Reshaping a minibinder against a DUF6966 protein

The target is a DUF6966 domain-containing protein from Enterobacterales.

Target sequence: MISEQKKYLKSIAELLRDNGEYNLVKTLDNLYSRADTDPDQFIDDVKRLFGGMGTLNDIVFSKNGRPLIEENNKLEELRRKLYSACSSYKYIS

Starting binder: GVNLTEEEREFLEKKSREIFARWLEEFALQVKRGNKERALEALMRLVELIRGGFLTKEDIREAFRNFREKIKGEPGYDIEAIDEAERILLSQ

Co-folded model of the target and the binder:
């Protein structure tokens, strides 16, 4: 069951789009669209988004040189929930 | 150059410390793996974070202190490379 993981991923993609962070949006939309085809692979692909360089963990929303504190806190909350949901996922194969 | 509130400055300082810790770990792992190109990329990102202006020299020292404690006793890490990276980064 991957419904929570899909929900959090979609929410992150919407938040990134709403705040002008387009670099990962296409990747997230693609993962979302094919999640049900191979749920185990979907979870592995999503877990890679939490790896080091140039990933979700490095994004800081800003406007006119100022951090968007509420939006960044929301991103952190969603990242944490997605990571937790992926970590508890029971692989099918 | 922008006039930040105390809250905004503290937020960026906290985020800078968090991101610095992750790139330091990435640097050390890529050195351990022999991936010199990726290790250099991580080091360049650490320099960029310092140049962003939200990290003090004490923040850098504390990040290295915490990382060394985290890997204490773990085999394979290149301690000389980690020490040299700290010297480079503190000279920025």
């Amino acid at each position: 069951m991957i419904s929570e993981q899909k929900k959090y991923l979609k929410s992150i993609a919407e938040l990134l789009r709403d705040n002008g962070e387009y670099n990962l949006v296409k990747t997230l939309d693609n993962l979302y669209s094919r999640a049900d085809t191979d749920p185990d692979q979907f979870i592995d692909d999503v877990k890679r988004l939490f790896g080091g360089m140039g990933t979700l963990n490095d994004i800081v929303f800003s406007k006119n040189g100022r951090p968007l504190i509420e939006e960044n806190n929301k991103l952190e909350e969603l990242r944490r929930k997605l990571y937790s949901a992926c970590s508890s996922y029971k692989y099918i194969s | 150059g922008v006039n930040l509130t105390e809250e905004e400055r503290e937020f960026l300082e906290k985020k800078s410390r968090e991101i610095f810790a992750r790139w330091l770990e990435e640097f050390a792992l890529q050195v351990k793996r022999g991936n010199k190109e990726r290790a250099l990329e991580a080091l360049m990102r650490l320099v960029e974070l310092i140049r962003g202006g939200f990290l003090t020299k004490e923040d850098i020292r504390e990040a290295f202190r915490n990382f060394r404690e985290k890997i204490k006793g773990e085999p394979g890490y290149d301690i000389e490379a980690i020490d040299e990276a700290e010297r480079i980064l503190l000279s920025q």

Every structure and binding outcome here is computed, not measured.

Q: The first design changes binder tryptophan 23 to arginine and serine 91 to alanine. Trp23, in the first helix, rests on target Met53 and hydrogen-bonds to target Asp58, while Ser91 is off the interface. Is this design predicted to bind less well than the start?

A: No, it is predicted to bind better, and becomes the template, the best design so far and the base for further replacements. Arg23 keeps the methionine contact and forms a salt bridge with target Asp58. That charge pairing probably helps, though the two replacements are not separated.

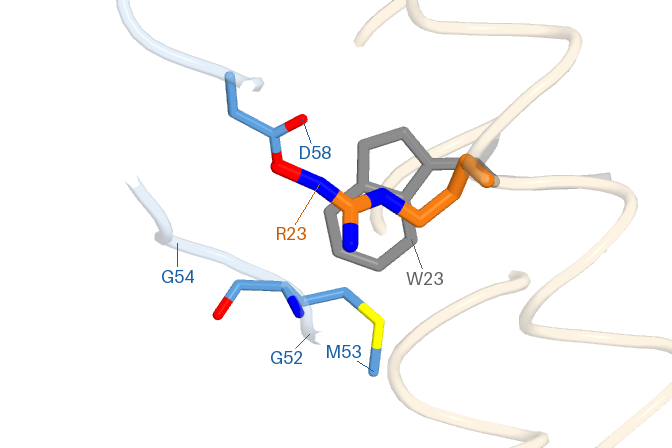
Tryptophan 23 (gray) to arginine (orange), with target Met53 and Asp58 in blue. Here and below, any dashes link polar atoms that lie close in one sampled model; the text counts only contacts that most of the models share.

Q: Binder Arg45, in the second helix, touches target Met53; binder Ser16 and Asp78 make no lasting contact. Can serine 16 to tyrosine, arginine 45 to lysine and aspartate 78 to alanine out-bind the template in prediction?

A: Yes, and all three carry forward. Lys45 lets go of the target, but Tyr16 reaches target Val60, plausibly covering a nonpolar surface that serine cannot.

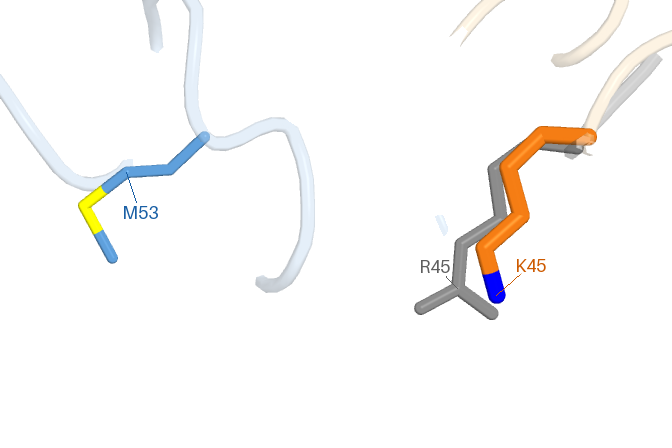
Arginine 45 to lysine, near target Met53.

Q: Binder Ile19 lies against target Asp58, and binder Glu26 against target Gly52. Is modelled binding tighter or looser after isoleucine 19 to lysine and glutamate 26 to threonine?

A: Looser, so the template stays. Thr26 meets target Met53, while Lys19 only grazes target Asp58 and Val60. A nearby opposite charge may be a poor substitute for close packing.

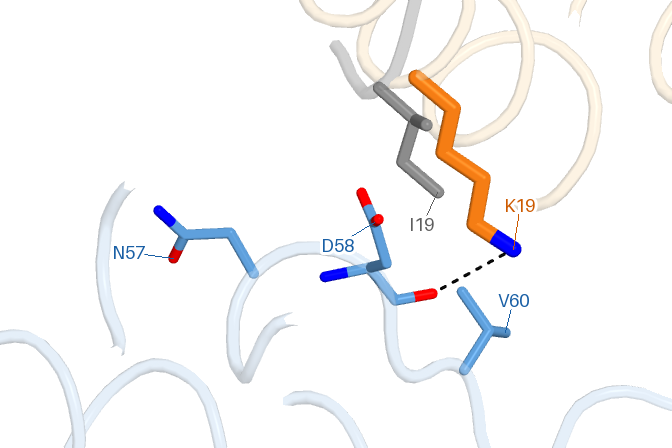
Isoleucine 19 to lysine, with target Asp58 and Val60.

Q: Binder Val2 brushes target Asn64 and Arg66, and binder Leu12 sits on target Pro67. In which direction do valine 2 to tyrosine and leucine 12 to valine push predicted binding?

A: Sharply downward. Tyr2 finds no steady partner, and Val12 still touches the proline. The shorter, branched valine may fill the space and support the helix less well.

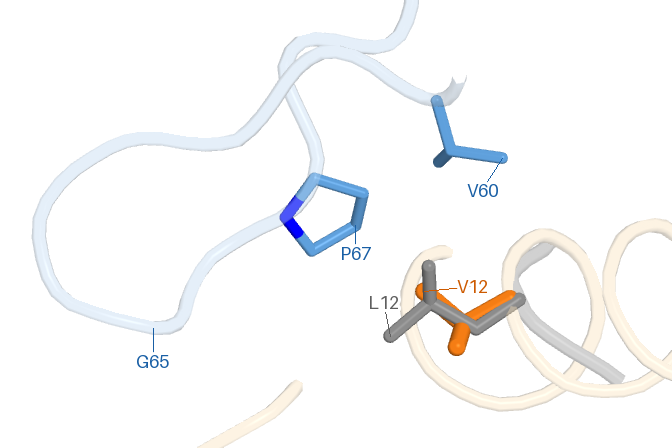
Leucine 12 to valine, with target Val60, Gly65 and Pro67.

Q: Binder Glu7 leans on target Ile69, and binder Arg22 hydrogen-bonds to the backbone of target Asn57. What is the predicted effect of glutamate 7 to tryptophan and arginine 22 to glutamate?

A: Negative. Trp7 hardly reaches the isoleucine, and Glu22 loses the hydrogen bond. Its new salt bridge with target Arg79 apparently does not compensate.

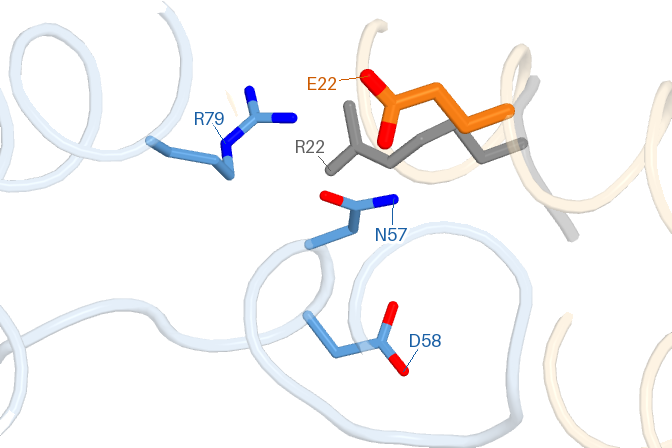
Arginine 22 to glutamate, with target Asn57, Asp58 and Arg79.

Q: Binder Ile19 contacts target Asp58, while binder Ala78 lies in a loop off the interface. With isoleucine 19 to leucine and alanine 78 to serine, is the design expected to bind less well than the template?

A: Yes, less well. Leu19 keeps the aspartate contact, though binder Glu26 leaves target Gly52. These contacts offer no clear explanation.

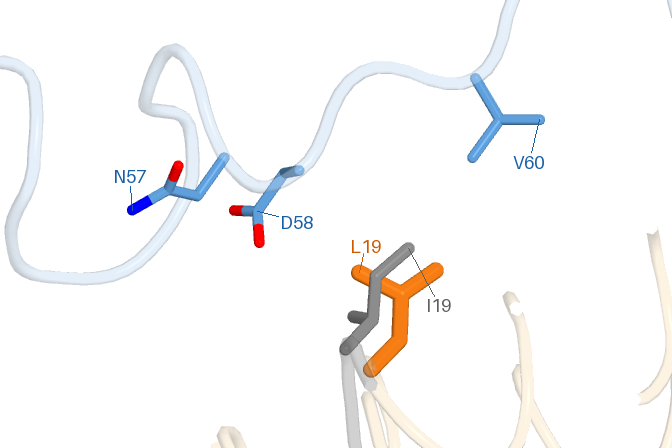
Isoleucine 19 to leucine, with target Asn57, Asp58 and Val60.

Q: Binder Arg23 pairs with target Asp58; binder Met44 and Leu46 have no steady target partner. Can arginine 23 to tryptophan, methionine 44 to glutamate and leucine 46 to serine beat the template's predicted binding?

A: No, the design falls short. Trp23 lies against target Met53 and Asp58 without the salt bridge. This fits a preference for arginine, although the polar replacements could also unsettle the second helix.

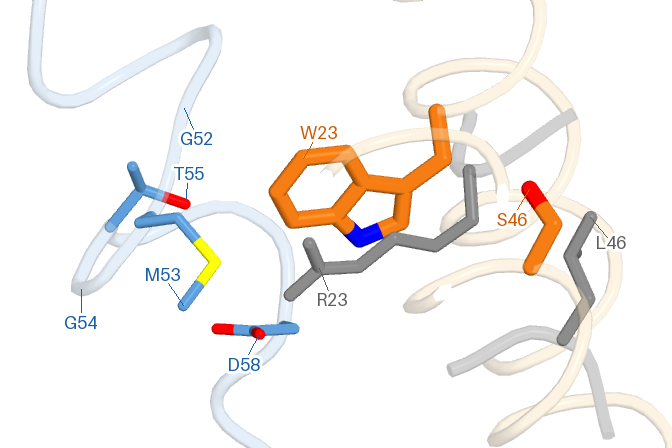
Arginine 23 to tryptophan and leucine 46 to serine, with target Met53 and Asp58.

Q: Binder Leu12, Tyr16 and Arg23 meet target Pro67, Val60 and Asp58, respectively. Is computed binding tighter or looser after leucine 12 to aspartate, tyrosine 16 to glutamate and arginine 23 to lysine?

A: Much looser, and the binder cannot be placed reliably. Putting carboxylates against nonpolar proline and valine is a likely cost.

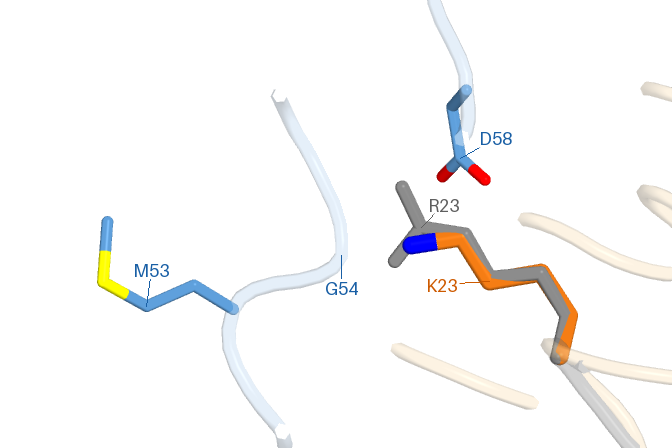
Arginine 23 to lysine, overlaid on the template's pose near target Met53 and Asp58.

Q: Binder Glu8 and Lys15 form salt bridges with target Arg66 and Glu76, respectively. Which way do glutamate 8 to aspartate and lysine 15 to phenylalanine push predicted binding?

A: Steeply downward, leaving no trustworthy complex. Phenylalanine cannot pair with the target's glutamate, and aspartate has a shorter reach; either could matter.

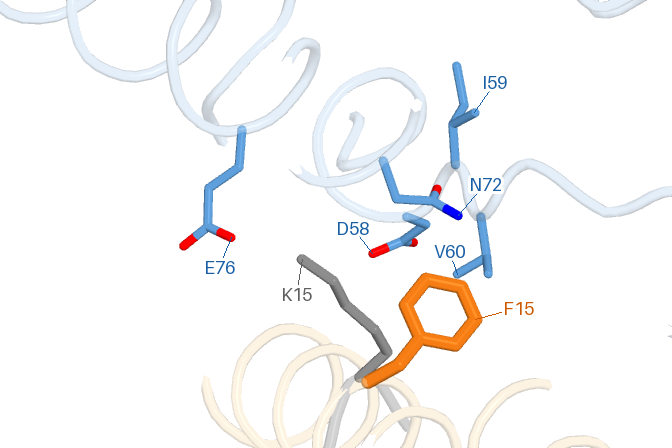
Lysine 15 to phenylalanine, overlaid on the template's pose near target Val60 and Glu76.

Q: Binder Val2 skims target Asn64 and Arg66, while binder Phe11 nestles against target Pro67, Ile69 and Asn72. What is the modelled effect of valine 2 to isoleucine and phenylalanine 11 to isoleucine?

A: Strongly negative, with the binder's position uncertain. Isoleucine is hydrophobic too, but may lack the broad face this patch needs.

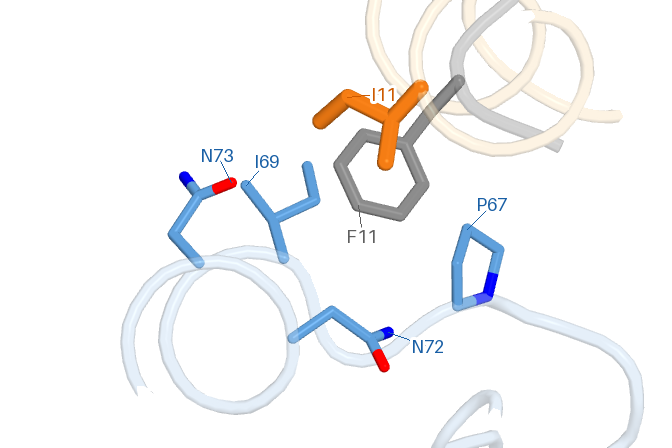
Phenylalanine 11 to isoleucine, with target Pro67, Ile69 and Asn72.

Q: Binder Asn3 makes a backbone hydrogen bond to target Arg66, and binder Lys15 and Glu26 meet target Glu76 and Gly52. Do asparagine 3 to glutamate, lysine 15 to tryptophan and glutamate 26 to glutamine weaken predicted binding?

A: Yes, greatly, and no dependable arrangement emerges. Losing the lysine's charge is again a suspect, though not an isolated one.

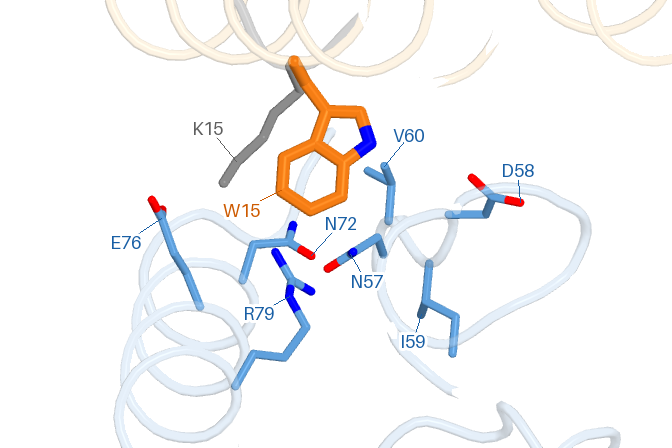
Lysine 15 to tryptophan, with target Val60, Glu76 and Arg79.

Q: Binder Leu12 covers target Pro67, and binder Lys15 pairs with target Glu76 close to target Arg79. Can leucine 12 to arginine and lysine 15 to arginine out-bind the template in prediction?

A: No, the design falls far short, with no settled placement. Charge at position 12 may suit the proline poorly, and a bulkier cation at 15 may crowd the target's arginine.

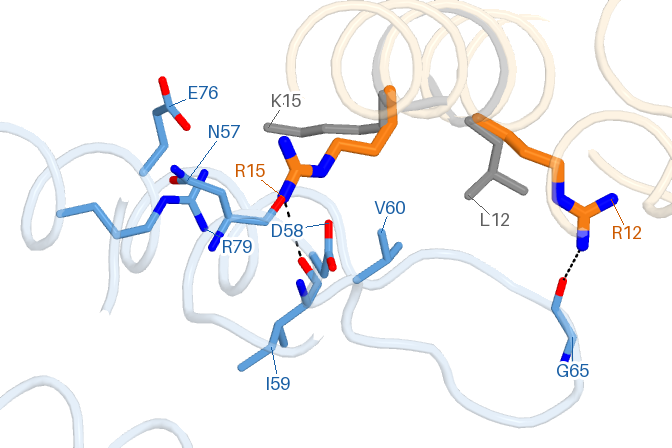
Leucine 12 and lysine 15 to arginine, with target Val60, Glu76 and Arg79.

Q: Binder Glu7 touches target Ile69, and binder Glu8 engages target Arg66 and Pro67. Is expected binding tighter or looser after glutamate 7 to aspartate and glutamate 8 to isoleucine?

A: Far looser. The complex is too uncertain to read, but isoleucine cannot keep the salt bridge to the arginine, which probably contributes.

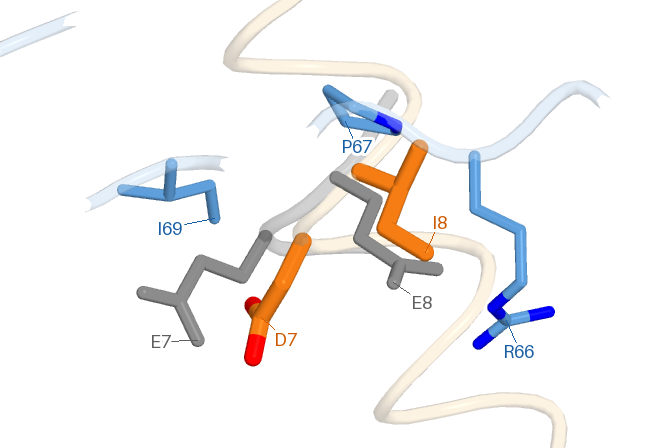
Glutamate 7 to aspartate and glutamate 8 to isoleucine, overlaid on the template's pose by target Arg66, Pro67 and Ile69.

Q: Binder Leu4 and Glu8 both contact target Arg66, and binder Arg22 holds the backbone of target Asn57. In which direction do leucine 4 to phenylalanine, glutamate 8 to aspartate and arginine 22 to aspartate move computed binding?

A: Far downward. Asp8 preserves the salt bridge, but Phe4 only brushes the target loop and Asp22 loses the hydrogen bond, making those two the likelier causes.

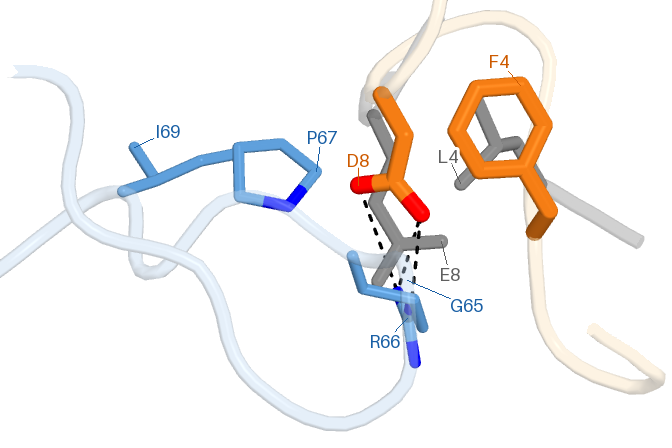
Leucine 4 to phenylalanine and glutamate 8 to aspartate, with target Gly65, Arg66 and Pro67.

Q: Binder Asn3, Tyr16 and Glu26 contact target Arg66, Val60 and Gly52, respectively. What is the predicted effect of asparagine 3 to phenylalanine, tyrosine 16 to histidine and glutamate 26 to proline?

A: Heavily negative, with no reliable contacts to inspect. Proline may disrupt the first helix, and histidine may cover the valine less well.

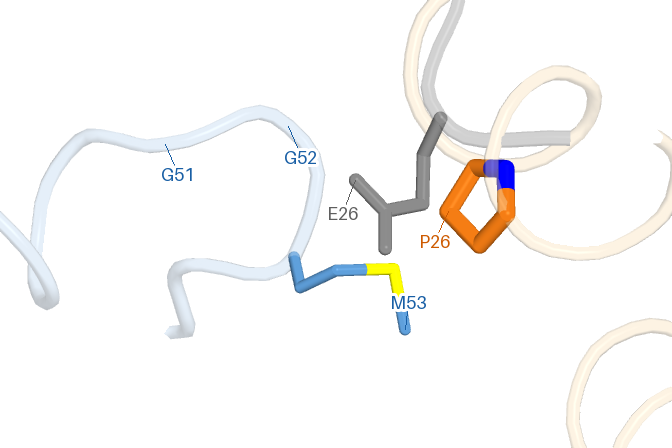
Glutamate 26 to proline, with target Gly51, Gly52 and Met53.

Q: Binder Leu12 rests on target Pro67, while the binder's own Gly52 makes no lasting target contact. With leucine 12 to phenylalanine and glycine 52 to lysine, is the design predicted to bind less well than the template?

A: No, predicted binding improves, and this becomes the template. Phe12 spreads across target Val60, Ser62, Gly65, Arg66 and Pro67, while Lys52 stays off the interface. The ring plausibly fills this loop better, though replacing glycine could also steady the second helix.

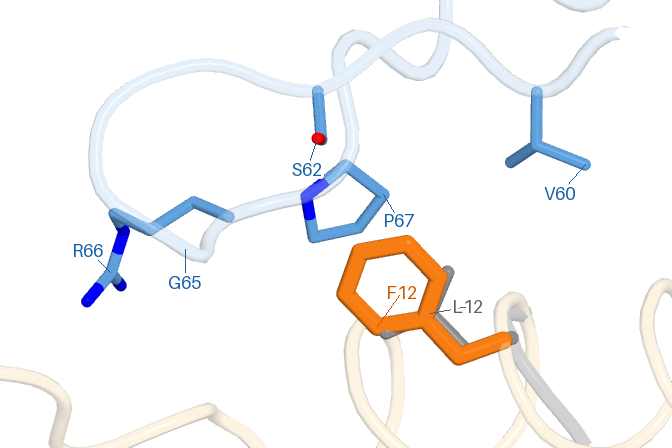
Leucine 12 to phenylalanine, with target Val60, Ser62 and Pro67.

Q: Binder Phe12 now spans that target loop, and binder Leu49 has no steady target partner. Can phenylalanine 12 to leucine and leucine 49 to threonine out-bind the new template in prediction?

A: No, the design falls short. Leu12 retains only target Pro67, suggesting that the wider coverage matters, although Thr49 may carry its own cost.

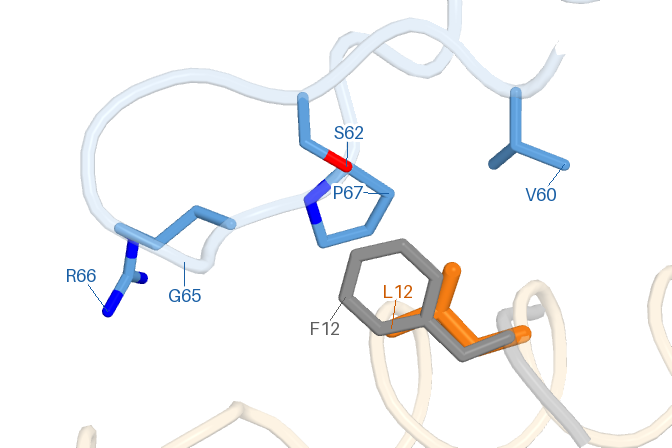
Phenylalanine 12 to leucine, with target Val60, Arg66 and Pro67.

Q: Binder Glu8 pairs with target Arg66, binder Tyr16 covers target Val60, and binder Glu26 touches target Gly52 and Met53. Is modelled binding tighter or looser after glutamate 8 to arginine, tyrosine 16 to leucine and glutamate 26 to arginine?

A: Much looser, without a credible bound position. Repulsion between binder Arg8 and target Arg66 is one plausible cause.

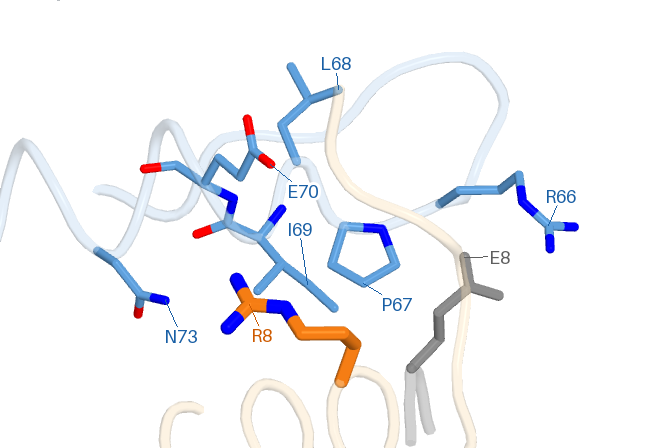
Glutamate 8 to arginine, overlaid on the template's pose near target Arg66, Pro67 and Ile69.

Q: Binder Phe12 lies across the target loop from Val60 to Pro67, and binder Leu46 is off the interface. Which way do phenylalanine 12 to leucine and leucine 46 to alanine push predicted binding?

A: Downward. Leu12 again keeps only the proline, even as binder Glu41 picks up target Met53. Both returns to leucine lose ground despite keeping Lys52, which points toward the ring, though each includes another replacement.

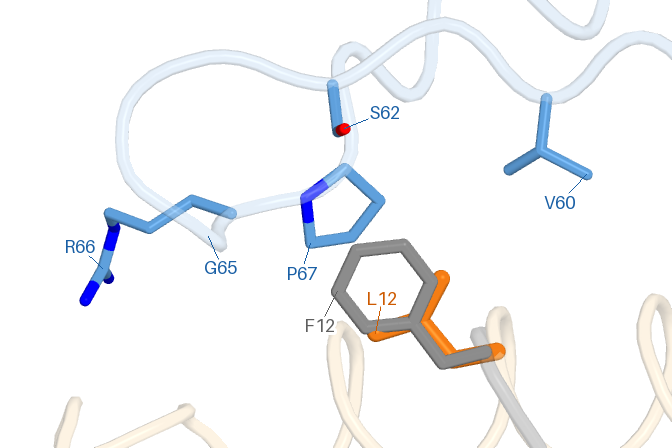
Phenylalanine 12 to leucine, with target Ser62, Gly65 and Pro67.

The best design overall is the last template, carrying Phe12, Tyr16, Arg23, Lys45, Lys52, Ala78 and Ala91. It is predicted to bind far better than the start, with a confidently modelled interface.

Final binder: GVNLTEEEREFFEKKYREIFARRLEEFALQVKRGNKERALEALMKLVELIRKGFLTKEDIREAFRNFREKIKGEPGYAIEAIDEAERILLAQ

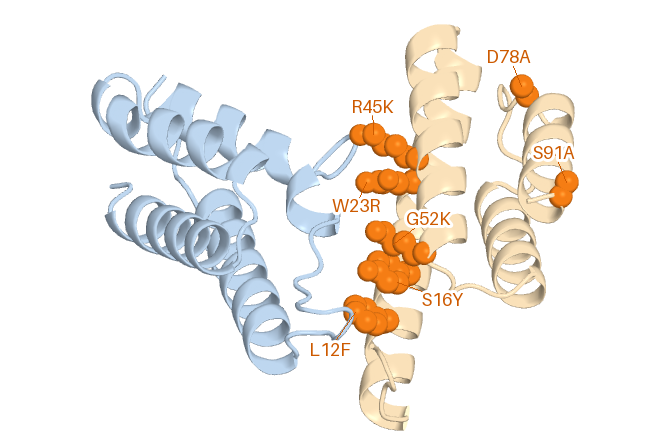
The final complex, with the target pale blue, the binder pale orange and side chains that differ from the start as orange spheres.

The predictions favor a binder whose first helix carries an aromatic center: Phe11 against target Pro67, Ile69 and Asn72, Phe12 across the neighboring target loop, and Tyr16 on target Val60. Matched charges surround it, with binder Glu8 pairing with target Arg66, binder Lys15 with target Glu76, and binder Arg22 and Arg23 with target Asp58. Binder Arg22 also hydrogen-bonds to the backbone of target Asn57, and binder Ile19 adds packing beside it. At the ends, the binder's opening loop holds target Arg66, while binder Glu26 and Lys45 meet target Met53.

Because the replacements come in groups, each single preference is an inference. Taken together, the predictions argue against smaller side chains at binder positions 11 and 12, charge at 12, aromatic rings at 15, loss of the acid at 8, acids at 22, and proline within the binding helix.